The target is a phosphopantetheine-binding protein from Xenorhabdus.

Target sequence: QETSFARESYVAPEGEVEEQMAALWSALLGIGQVGRHDDFFALGGHSLRAIRLINLVQQHFAVHIELSRLFRHSTLTDFSRQVLLAVLTNEFNSDELNELVSTRGENYE

Starting antibody Fv, numbered sequentially along each chain: VH: QVQLQETGGGLVQPGASMKLSCKASGFSITNSSIYWVRQRPGQGLEWVAWINANNGNTDYNDKVKGRATITRDTSSNTAYLQMSSLTSEDTAVYYCARKRSALEYWGQGTTVTVSS VL: DIVLTQTPLTLPVSPGQRATISCRASQSDDDDGDGLLQWYQQKPGQPPKLLVYWASRLESGVPARFSGSGSGTDFTLTIHPVEPEDFATYFCQQDYDNVLTFGGGTKLEIK

Modelled complex:
């Protein structure tokens, strides 16, 4: 069964990247609701889940992103910002683009 | 337009081999994760094989491991599934699919019938 | 190994009503088996079509009357209101490190 996690306060994800990230964290961690200030590791993320998250993020967003970025920026909003920055910097890197083009398809969001 | 099309199905004798093709258009198969999924008559869906076209990693359902090989030809933008030692349990519609977050794109399927 | 059990196997409903389809994962180590749950629709003679990914996220172009929910081992696809084009078979699917497992299917039939 879903384990609901009460926090001091819930603040909804803001913007498309945070909304997508919240859905991914919710599915990966088995949690019904993820707020923008929630911390991946406080929600039950551990090293294996962190590695899985990075792989899924790289596939979904067509980016390369180091696992260390999650450890250093572990709230939903902070990590989503790292992902957005990676999207913006990666779109012109032809080697990384070739690796990621196969995962982007025609769904550009 | 992203499209996938399977060919190579048909009637096959038990113990024989088959080679199915999955031709992609609208995207490059070189950097795509391609899955083969089959559906026995009147039954559900079953994963068969996977290739990460970018790094070439593959994996197979235990039911076909040892007799299945998934490959690709980047010049023709085509993935292949080759299986040997076919039995009636392999009778199915075979689909190829492209995975991004889930299986967003599917071919129309090709039917393989293994008759005794 | 994960087994996905869908209930009911057959669901008779009338257009305009709510349909609720359940998918339960048998994985006892939810910690290791935090797989991503998807829902697909399949009509006769057609390939499956993705409806929902990551338990609750609607694929682009899928009508809002479809919704997914659940986490851990218990997941639900809801269709409300059911339209005539929704009579089809629905499959849940879970993804572990690119190994895919499918539920047995639920056939939504006109009542």
């Amino acid at each position: 069964q879903e384990t609901s996690f009460a926090r001091e306060s819930y603040v909804a994800p803001e913007g498309e990247v945070e909304e997508q990230m919240a859905a991914l964290w919710s599915a990966l961690l088995g949690i019904g609701q993820v707020g923008r200030h929630d911390d991946f590791f406080a929600l039950g993320g551990h090293s294996l889940r962190a590695i899985r998250l990075i792989n899924l993020v790289q596939q979904h967003f067509a980016v390369h992103i180091e696992l260390s970025r999650l450890f250093r920026h572990s709230t939903l909003t902070d990590f989503s910002r790292q992902v957005l920055l990676a999207v913006l910097t990666n779109e012109f890197n032809s080697d990384e683009l070739n690796e990621l083009v196969s995962t982007r398809g025609e769904n550009y969001e | 337009q992203v499209q996938l099309q399977e060919t190579g199905g048909g009637l096959v004798q038990p113990g024989a081999s088959m080679k199915l093709s999955c031709k992609a258009s609208g995207f490059s198969i070189t950097n795509s994760s391609i899955y083969w999924v089959r559906q026995r008559p009147g039954q559900g869906l079953e994963w068969v094989a996977w290739i990460n076209a970018n790094n070439g990693n593959t994996d197979y359902n235990d039911k076909v491991k040892g007799r299945a090989t998934i490959t690709r030809d980047t010049s023709s933008n085509t993935a292949y599934l080759q299986m040997s030692s076919l039995t009636s349990e392999d009778t199915a519609v075979y689909y190829c699919a492209r995975k991004r977050s889930a299986l967003e794109y599917w071919g129309q399927g090709t039917t393989v019938t293994v008759s005794s | 190994d994960i087994v996905l059990t869908q209930t009911p196997l057959t669901l008779p409903v009338s257009p305009g009503q709510r349909a609720t389809i359940s998918c339960r994962a048998s994985q006892s180590d939810d910690d290791d088996g935090d797989g991503l749950l998807q829902w697909y629709q399949q009509k006769p003679g057609q390939p499956p079509k993705l409806l929902v990914y990551w338990a609750s996220r609607l694929e682009s172009g899928v009508p809002a009357r479809f919704s997914g929910s659940g986490s851990g081992t218990d997941f639900t696809l809801t269709i409300h209101p059911v339209e005539p084009e929704d009579f089809a078979t629905y499959f849940c699917q879970q993804d572990y490190d690119n190994v895919l497992t499918f539920g047995g299917g639920t056939k939504l039939e006109i009542k």

All structures and binding effects described here come from computation, not from measurement.

## Round 1: light L36S and D97Y

Light L36, in CDR-L1, rests against the target's L24, A27, L28 and L56, while light D97, in CDR-L3, only grazes target R52. Is a variant with L36S and D97Y predicted to at least match the starting design, the first incumbent?

No, it falls far short, and no reliable pose emerges. Serine probably leaves a hydrophobic patch uncovered, and tyrosine removes a negative charge near an arginine, but their effects cannot be separated.

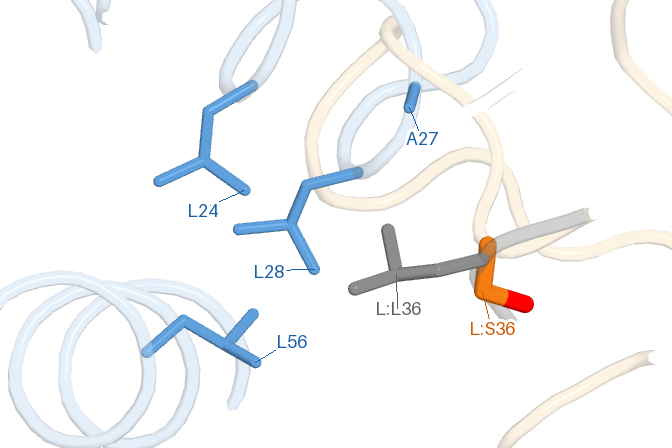
Light L36S overlaid on the earlier pose by target L24, A27, L28 and L56, with the old side chain gray, the new one orange and target residues blue. In every panel, a dashed line is a polar contact in that particular model; some don't hold up in repeat predictions, and the text doesn't count them.

## Round 2: heavy R100Y

Heavy R100, in CDR-H3, hydrogen-bonds to the backbone of target H60. Would R100Y be a step backward?

Yes, predicted binding worsens, and the model cannot place the binder with confidence. A rigid tyrosine likely cannot reproduce the reach of arginine's long, flexible hydrogen-bond donor.

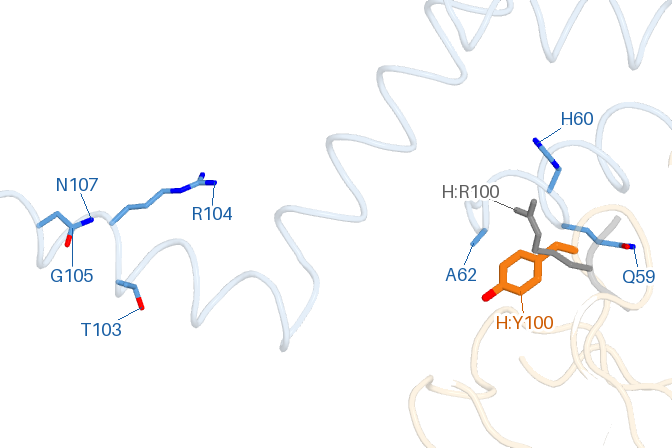
Heavy R100Y near target Q59, H60 and A62.

## Round 3: heavy R100E and light D97Y

Heavy R100E changes that same link to target H60, and light D97Y replaces the aspartate skimming target R52. Would the pair hurt how the binder sticks?

Yes, it is predicted to hurt badly, again leaving no trustworthy pose. Glutamate cannot donate a hydrogen bond to a backbone carbonyl, a plausible cause, though D97Y may contribute.

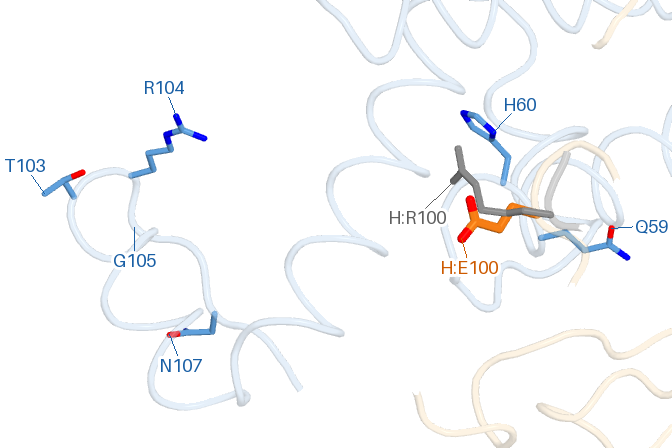
Heavy R100E near target Q59, H60 and R104.

## Round 4: light L36F

Light L36 covers target L24, A27, L28 and L56. Does L36F, a larger hydrophobic residue, compromise predicted binding?

Yes, severely, and the complex has no dependable pose. Hydrophobicity alone seems insufficient: the ring is probably too bulky for this patch between helices.

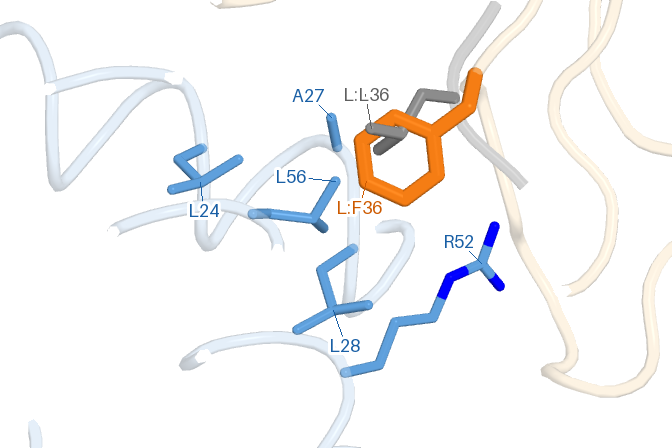
Light L36F beside target L24, A27, L28 and L56.

## Round 5: light D32W

Light D32, in CDR-L1, hydrogen-bonds to target R52 through its own backbone. Is predicted binding preserved, improved or reduced following D32W?

Preserved, roughly, and the incumbent stays. The tryptophan finds no lasting contact. As the pose shifts, light G35 gains a backbone bond with target A27, while light D34 loses its salt bridge to target R49 and light L36 leaves A27. The changes may simply offset one another.

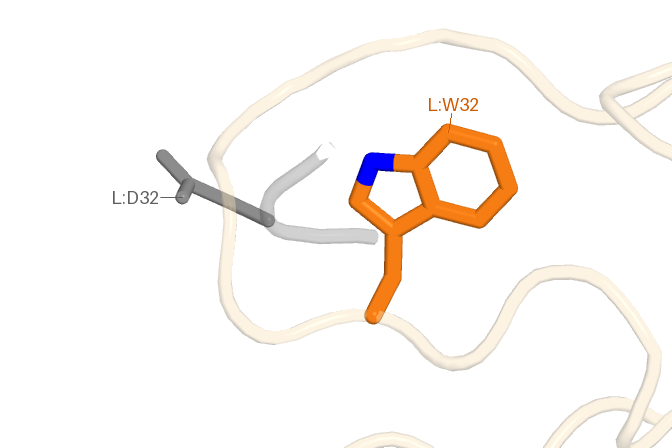
Light D32W, with the old binder overlaid on the new pose and no target residue near enough to draw.

## Round 6: light N98D

Light N98, in CDR-L3, just brushes target Q59. Does N98D do anything to predicted binding?

Yes, it strengthens it greatly, and the variant becomes the incumbent. D98 hydrogen-bonds to Q59 and the pose shifts. Light D32 now packs against target L48, the backbone of light G33 bonds to target R52, and light D34 pairs backbones with target L28 while giving up its salt bridge to R49. Aspartate is a stronger acceptor than asparagine, which likely suits the glutamine amide, and the repositioning may add to the gain.

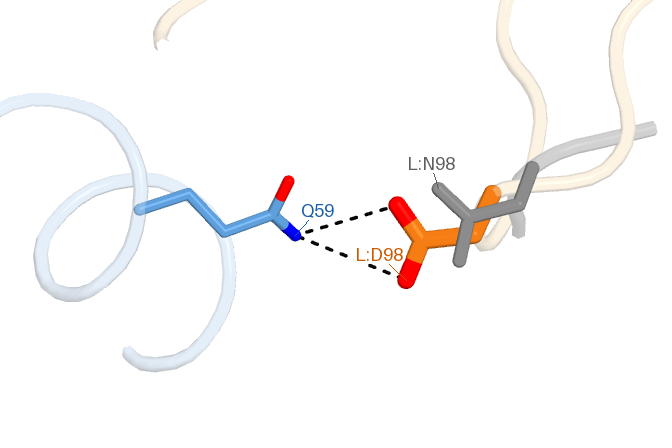
Light N98D next to target Q59.

## Round 7: light L36I

In the incumbent, light L36 lies against target A27, L28 and L56. A replacement has to be at least as good; does L36I clear that bar?

Yes, it is predicted to surpass it, and the edit is carried forward. Isoleucine touches the same residues, but its neighbors rearrange. Light D34 forms a salt bridge with target R52, and the backbones of light G35 and D95 bond to target A27 and R52 respectively. The CDR-L1 contacts gained in round 6 disappear. Branching nearer the backbone may seat the loop better without adding bulk.

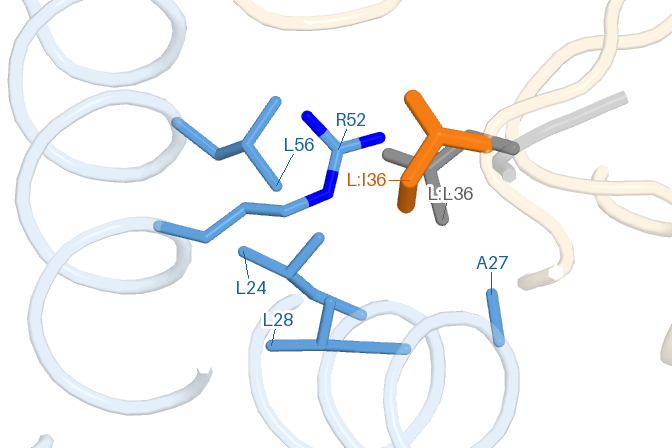
Light L36I among target A27, L28, R52 and L56.

## Round 8: light G35S

Light G35 makes a backbone-to-backbone hydrogen bond with target A27. Would G35S set the binder back?

Yes, predicted binding worsens sharply, so glycine stays. The bond survives in a shifted pose, and the contacts do not explain the loss. The loop may need a backbone shape that glycine adopts most easily.

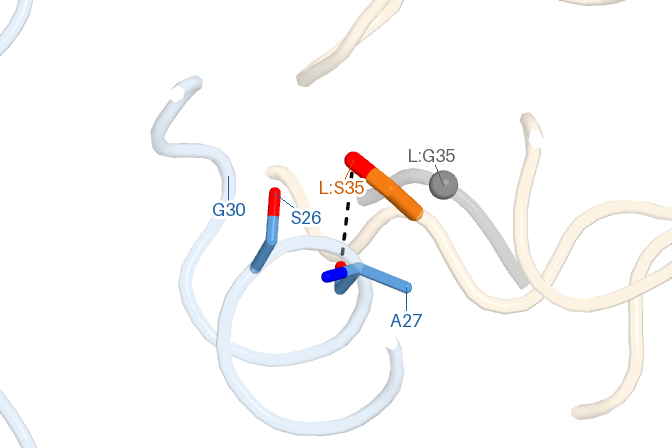
Light G35S near target S26, A27 and G30.

## Round 9: heavy A102G and light D34Y

Heavy A102, in CDR-H3, has no stable target contact. Light D34 packs against target L28 and forms a salt bridge with R52. Would heavy A102G with light D34Y hurt binding?

No, the pair is predicted to help, and both edits enter the incumbent. G102 still makes no steady contact. Y34 lies across target L28, L29 and G30, at a helix end, and its backbone bonds to L28 and R52.

The pose shifts too. The backbones of light D30 and D32 bond to target R49 and R52 respectively, and light Y53 bonds to target Q20, while light G35 releases target A27 and light W54 leaves A23. The ring's broader packing could outweigh the lost salt bridge, but glycine may help indirectly, so neither edit can take the credit alone.

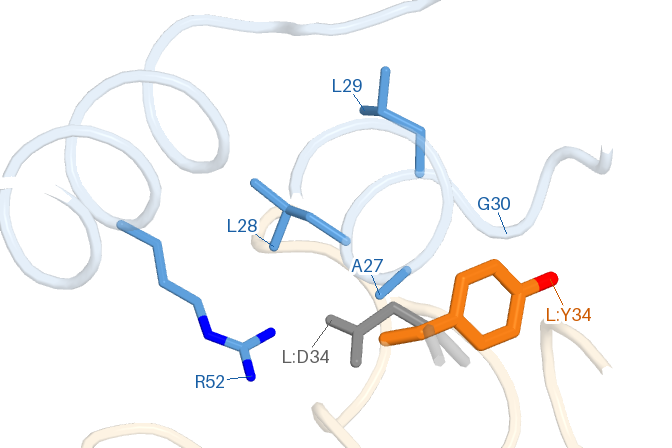
Light D34Y by target L28, L29, G30 and R52.

## Round 10: light Y53T

Light Y53, a framework residue beside CDR-L2, hydrogen-bonds to target Q20 and leans on H60. Does Y53T compromise binding?

Yes, the predicted loss is large, and tyrosine stays. Threonine keeps no steady contact, presumably being too short. Light W54 regains target A23, but light Y34 stops packing against target L28, and light R57 against E19 and A23. The tyrosine seems to help position its neighbors.

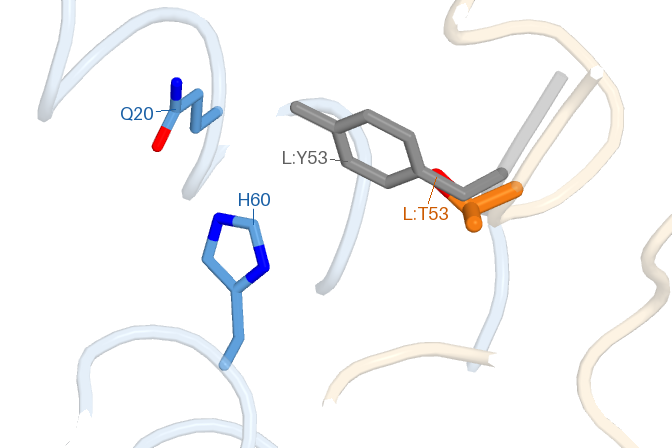
Light Y53T with target Q20 and H60.

## Round 11: light R57N

Light R57, in CDR-L2, forms salt bridges with target E16 and E19 and lies along E19, Q20 and A23. Does R57N preserve, improve or reduce predicted binding?

It reduces it, and the edit is dropped. Asparagine only skims Q20 and A23, and light D30 loses its bond to target R49. This acidic stretch of helix apparently favors a long, positively charged partner.

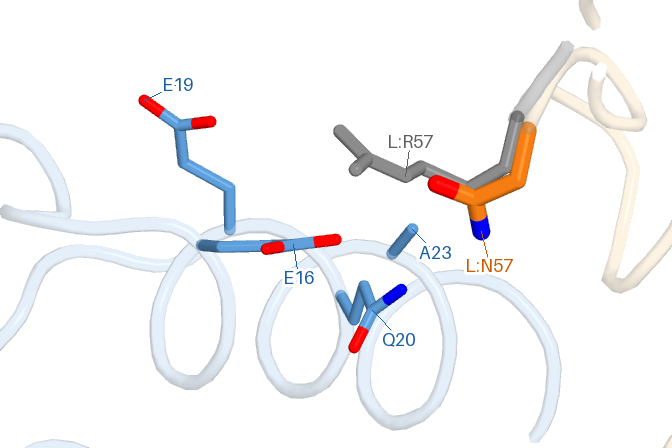
Light R57N facing target E16, E19, Q20 and A23.

## Round 12: light D30Q and I36F

The backbone of light D30 bonds to target R49, and light I36 sits against target A27, L28 and L56. Do D30Q and I36F together change predicted binding at all?

Yes, they weaken it greatly, and neither is kept. Q30 has no lasting contact. F36 adds target L24 to its partners, but the pose moves and light Y34 comes away from target L28 and L29. New contacts from heavy S28, N31 and K99 to target F92, N90 and Q59 do not compensate. Round 4 makes the phenylalanine a likely culprit, although D30Q is not tested alone.

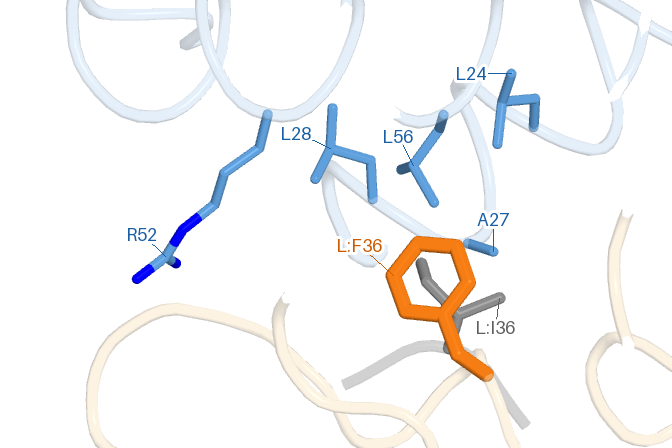
Light I36F among target L24, A27, L28 and L56.

## Round 13: light D98H

Light D98 now hydrogen-bonds to target N55 and Q59. Is the D98H variant expected to be at least as good as the incumbent?

No, it falls short. Histidine holds neither amide. Light Y96 gains a bond to target R52, but light D30, Y34 and Y53 lose theirs to target R49, R52 and Q20. Since aspartate also outdoes asparagine, a compact, charged acceptor seems best suited here.

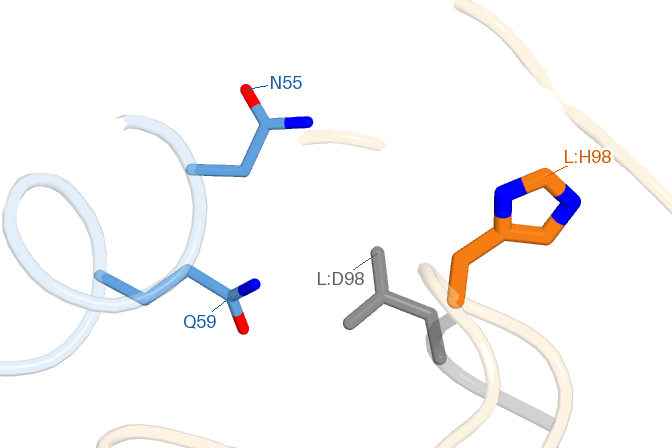
Light D98H near target N55 and Q59.

## Round 14: light D30E

Light D30 reaches target R49 through its backbone. Would D30E, which lengthens the side chain and keeps the charge, be a step backward?

No, the prediction is more like standing still, and the incumbent remains. E30 makes no steady contact, which suggests that this particular bond to R49 is dispensable.

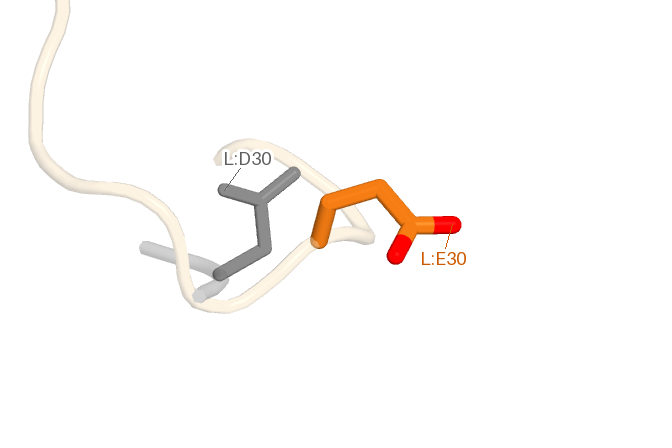
Light D30E, with no target residue close enough to be shown.

## Round 15: heavy S101Y and light S56A

Heavy S101, in CDR-H3, hydrogen-bonds to target H60, and light S56, in CDR-L2, hardly touches target A23. Would heavy S101Y with light S56A harm the binder's grip?

Yes, the predicted harm is large, and no convincing pose is found. Tyrosine may crowd H60 where a small hydroxyl fits, though a role for S56A cannot be excluded.

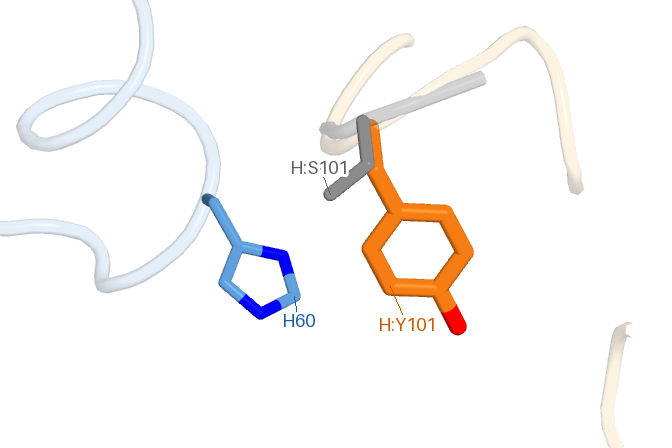
Heavy S101Y beside target H60.

## Round 16: light Y53R

Light Y53 spans target Q20 and H60. Does Y53R, which is long and able to donate hydrogen bonds, compromise predicted binding?

Yes, heavily, and it is discarded. Arginine bonds to H60 but lets go of Q20. Heavy R100 loses its own bond to H60, and light D30 and R57 lose their bond to target R49 and packing on E19, respectively. Light D31 picks up target H46 and R49, and light W54 picks up A23, to no avail. Length apparently cannot replace a ring tipped with a hydroxyl.

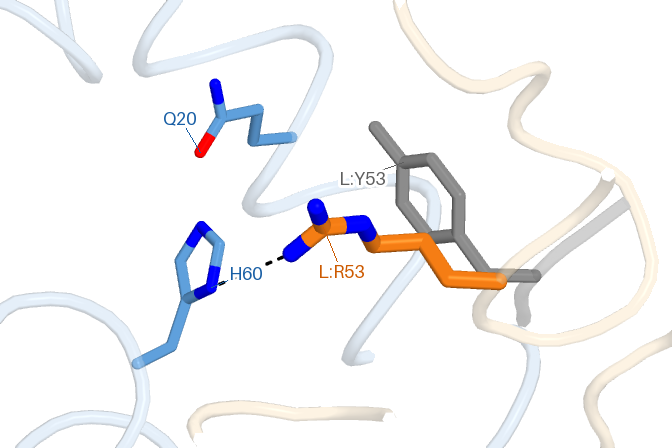
Light Y53R with target Q20 and H60.

## Round 17: heavy R100N

Heavy R100 still bonds to the backbone of target H60. Is predicted binding preserved, improved or reduced by R100N?

Reduced, so arginine stays. Asparagine merely brushes target Q59 and H60, and light D98 loses its bond to target N55. Like tyrosine, asparagine can donate a hydrogen bond, so arginine's advantage probably lies in its reach or charge.

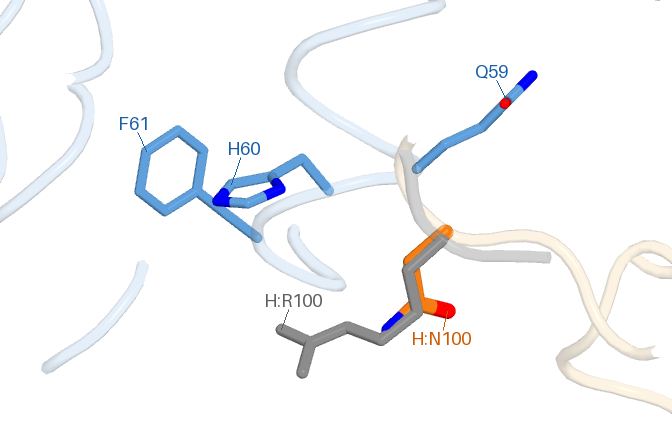
Heavy R100N near target Q59, H60 and F61.

## Round 18: light Y34Q and Y53L

Light Y34 covers target L28, L29 and G30, with backbone bonds to L28 and R52, and light Y53 engages target Q20 and H60. Do Y34Q and Y53L have any effect on predicted binding?

Yes, they weaken it drastically, and both are dropped. Q34 retains only the backbone bond to R52, and L53 scarcely reaches H60. Light W54 regains target A23, but light D30, D32 and R57 lose contacts with target R49, R52 and E19. Losing either ring could be responsible, and the other edits at light 53 point to at least that one.

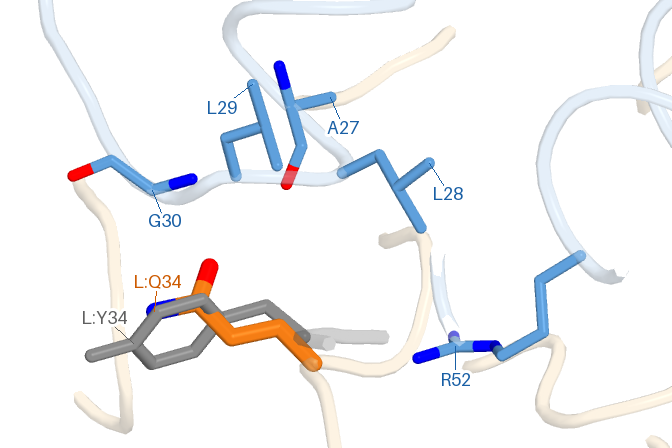
Light Y34Q by target L28, L29, G30 and R52.

## What the predictions favor

The best design is the incumbent from round 9, carrying heavy A102G and light D34Y, L36I and N98D. It has a confidently modelled interface and is predicted to bind far better than the start.

Its sequence: VH: QVQLQETGGGLVQPGASMKLSCKASGFSITNSSIYWVRQRPGQGLEWVAWINANNGNTDYNDKVKGRATITRDTSSNTAYLQMSSLTSEDTAVYYCARKRSGLEYWGQGTTVTVSS VL: DIVLTQTPLTLPVSPGQRATISCRASQSDDDDGYGILQWYQQKPGQPPKLLVYWASRLESGVPARFSGSGSGTDFTLTIHPVEPEDFATYFCQQDYDDVLTFGGGTKLEIK

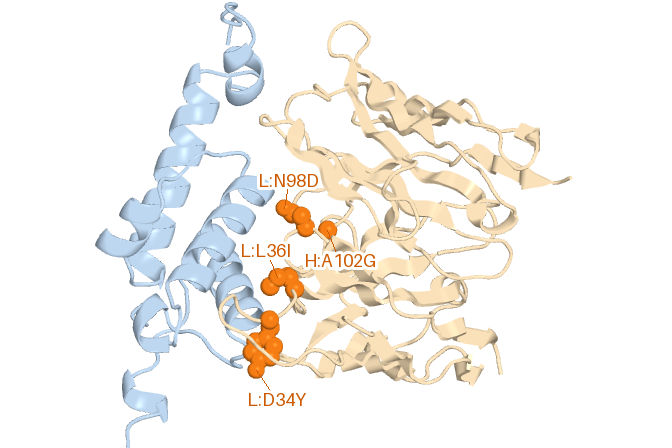
The whole final complex, with the target pale blue, the binder pale orange and side chains that differ from the start as orange spheres.

The predictions favor a medium-sized aliphatic residue at light 36, ideally isoleucine, against target A27, L28 and L56. Beside it they favor glycine at light 35 and tyrosine at light 34, the latter introduced together with heavy G102. Acidic light D29 and D97 form salt bridges with target R49 and R52, and the CDR-L1 backbone also bonds to these arginines. Light 30 and 32 each tolerate the one substitution tried alone.

Around target H60, the preferred residues are tyrosine at light 53, which also reaches Q20, arginine at heavy 100 and probably the small serine at heavy 101. Light W54 packs there too but is never varied. At the edges, light 57 suits arginine opposite target E16 and E19, and light 98 suits aspartate opposite N55 and Q59.

The predictions argue against a ring at light 36, even a small side chain at light 35, histidine at light 98, and replacing light Y53, light R57 or heavy R100.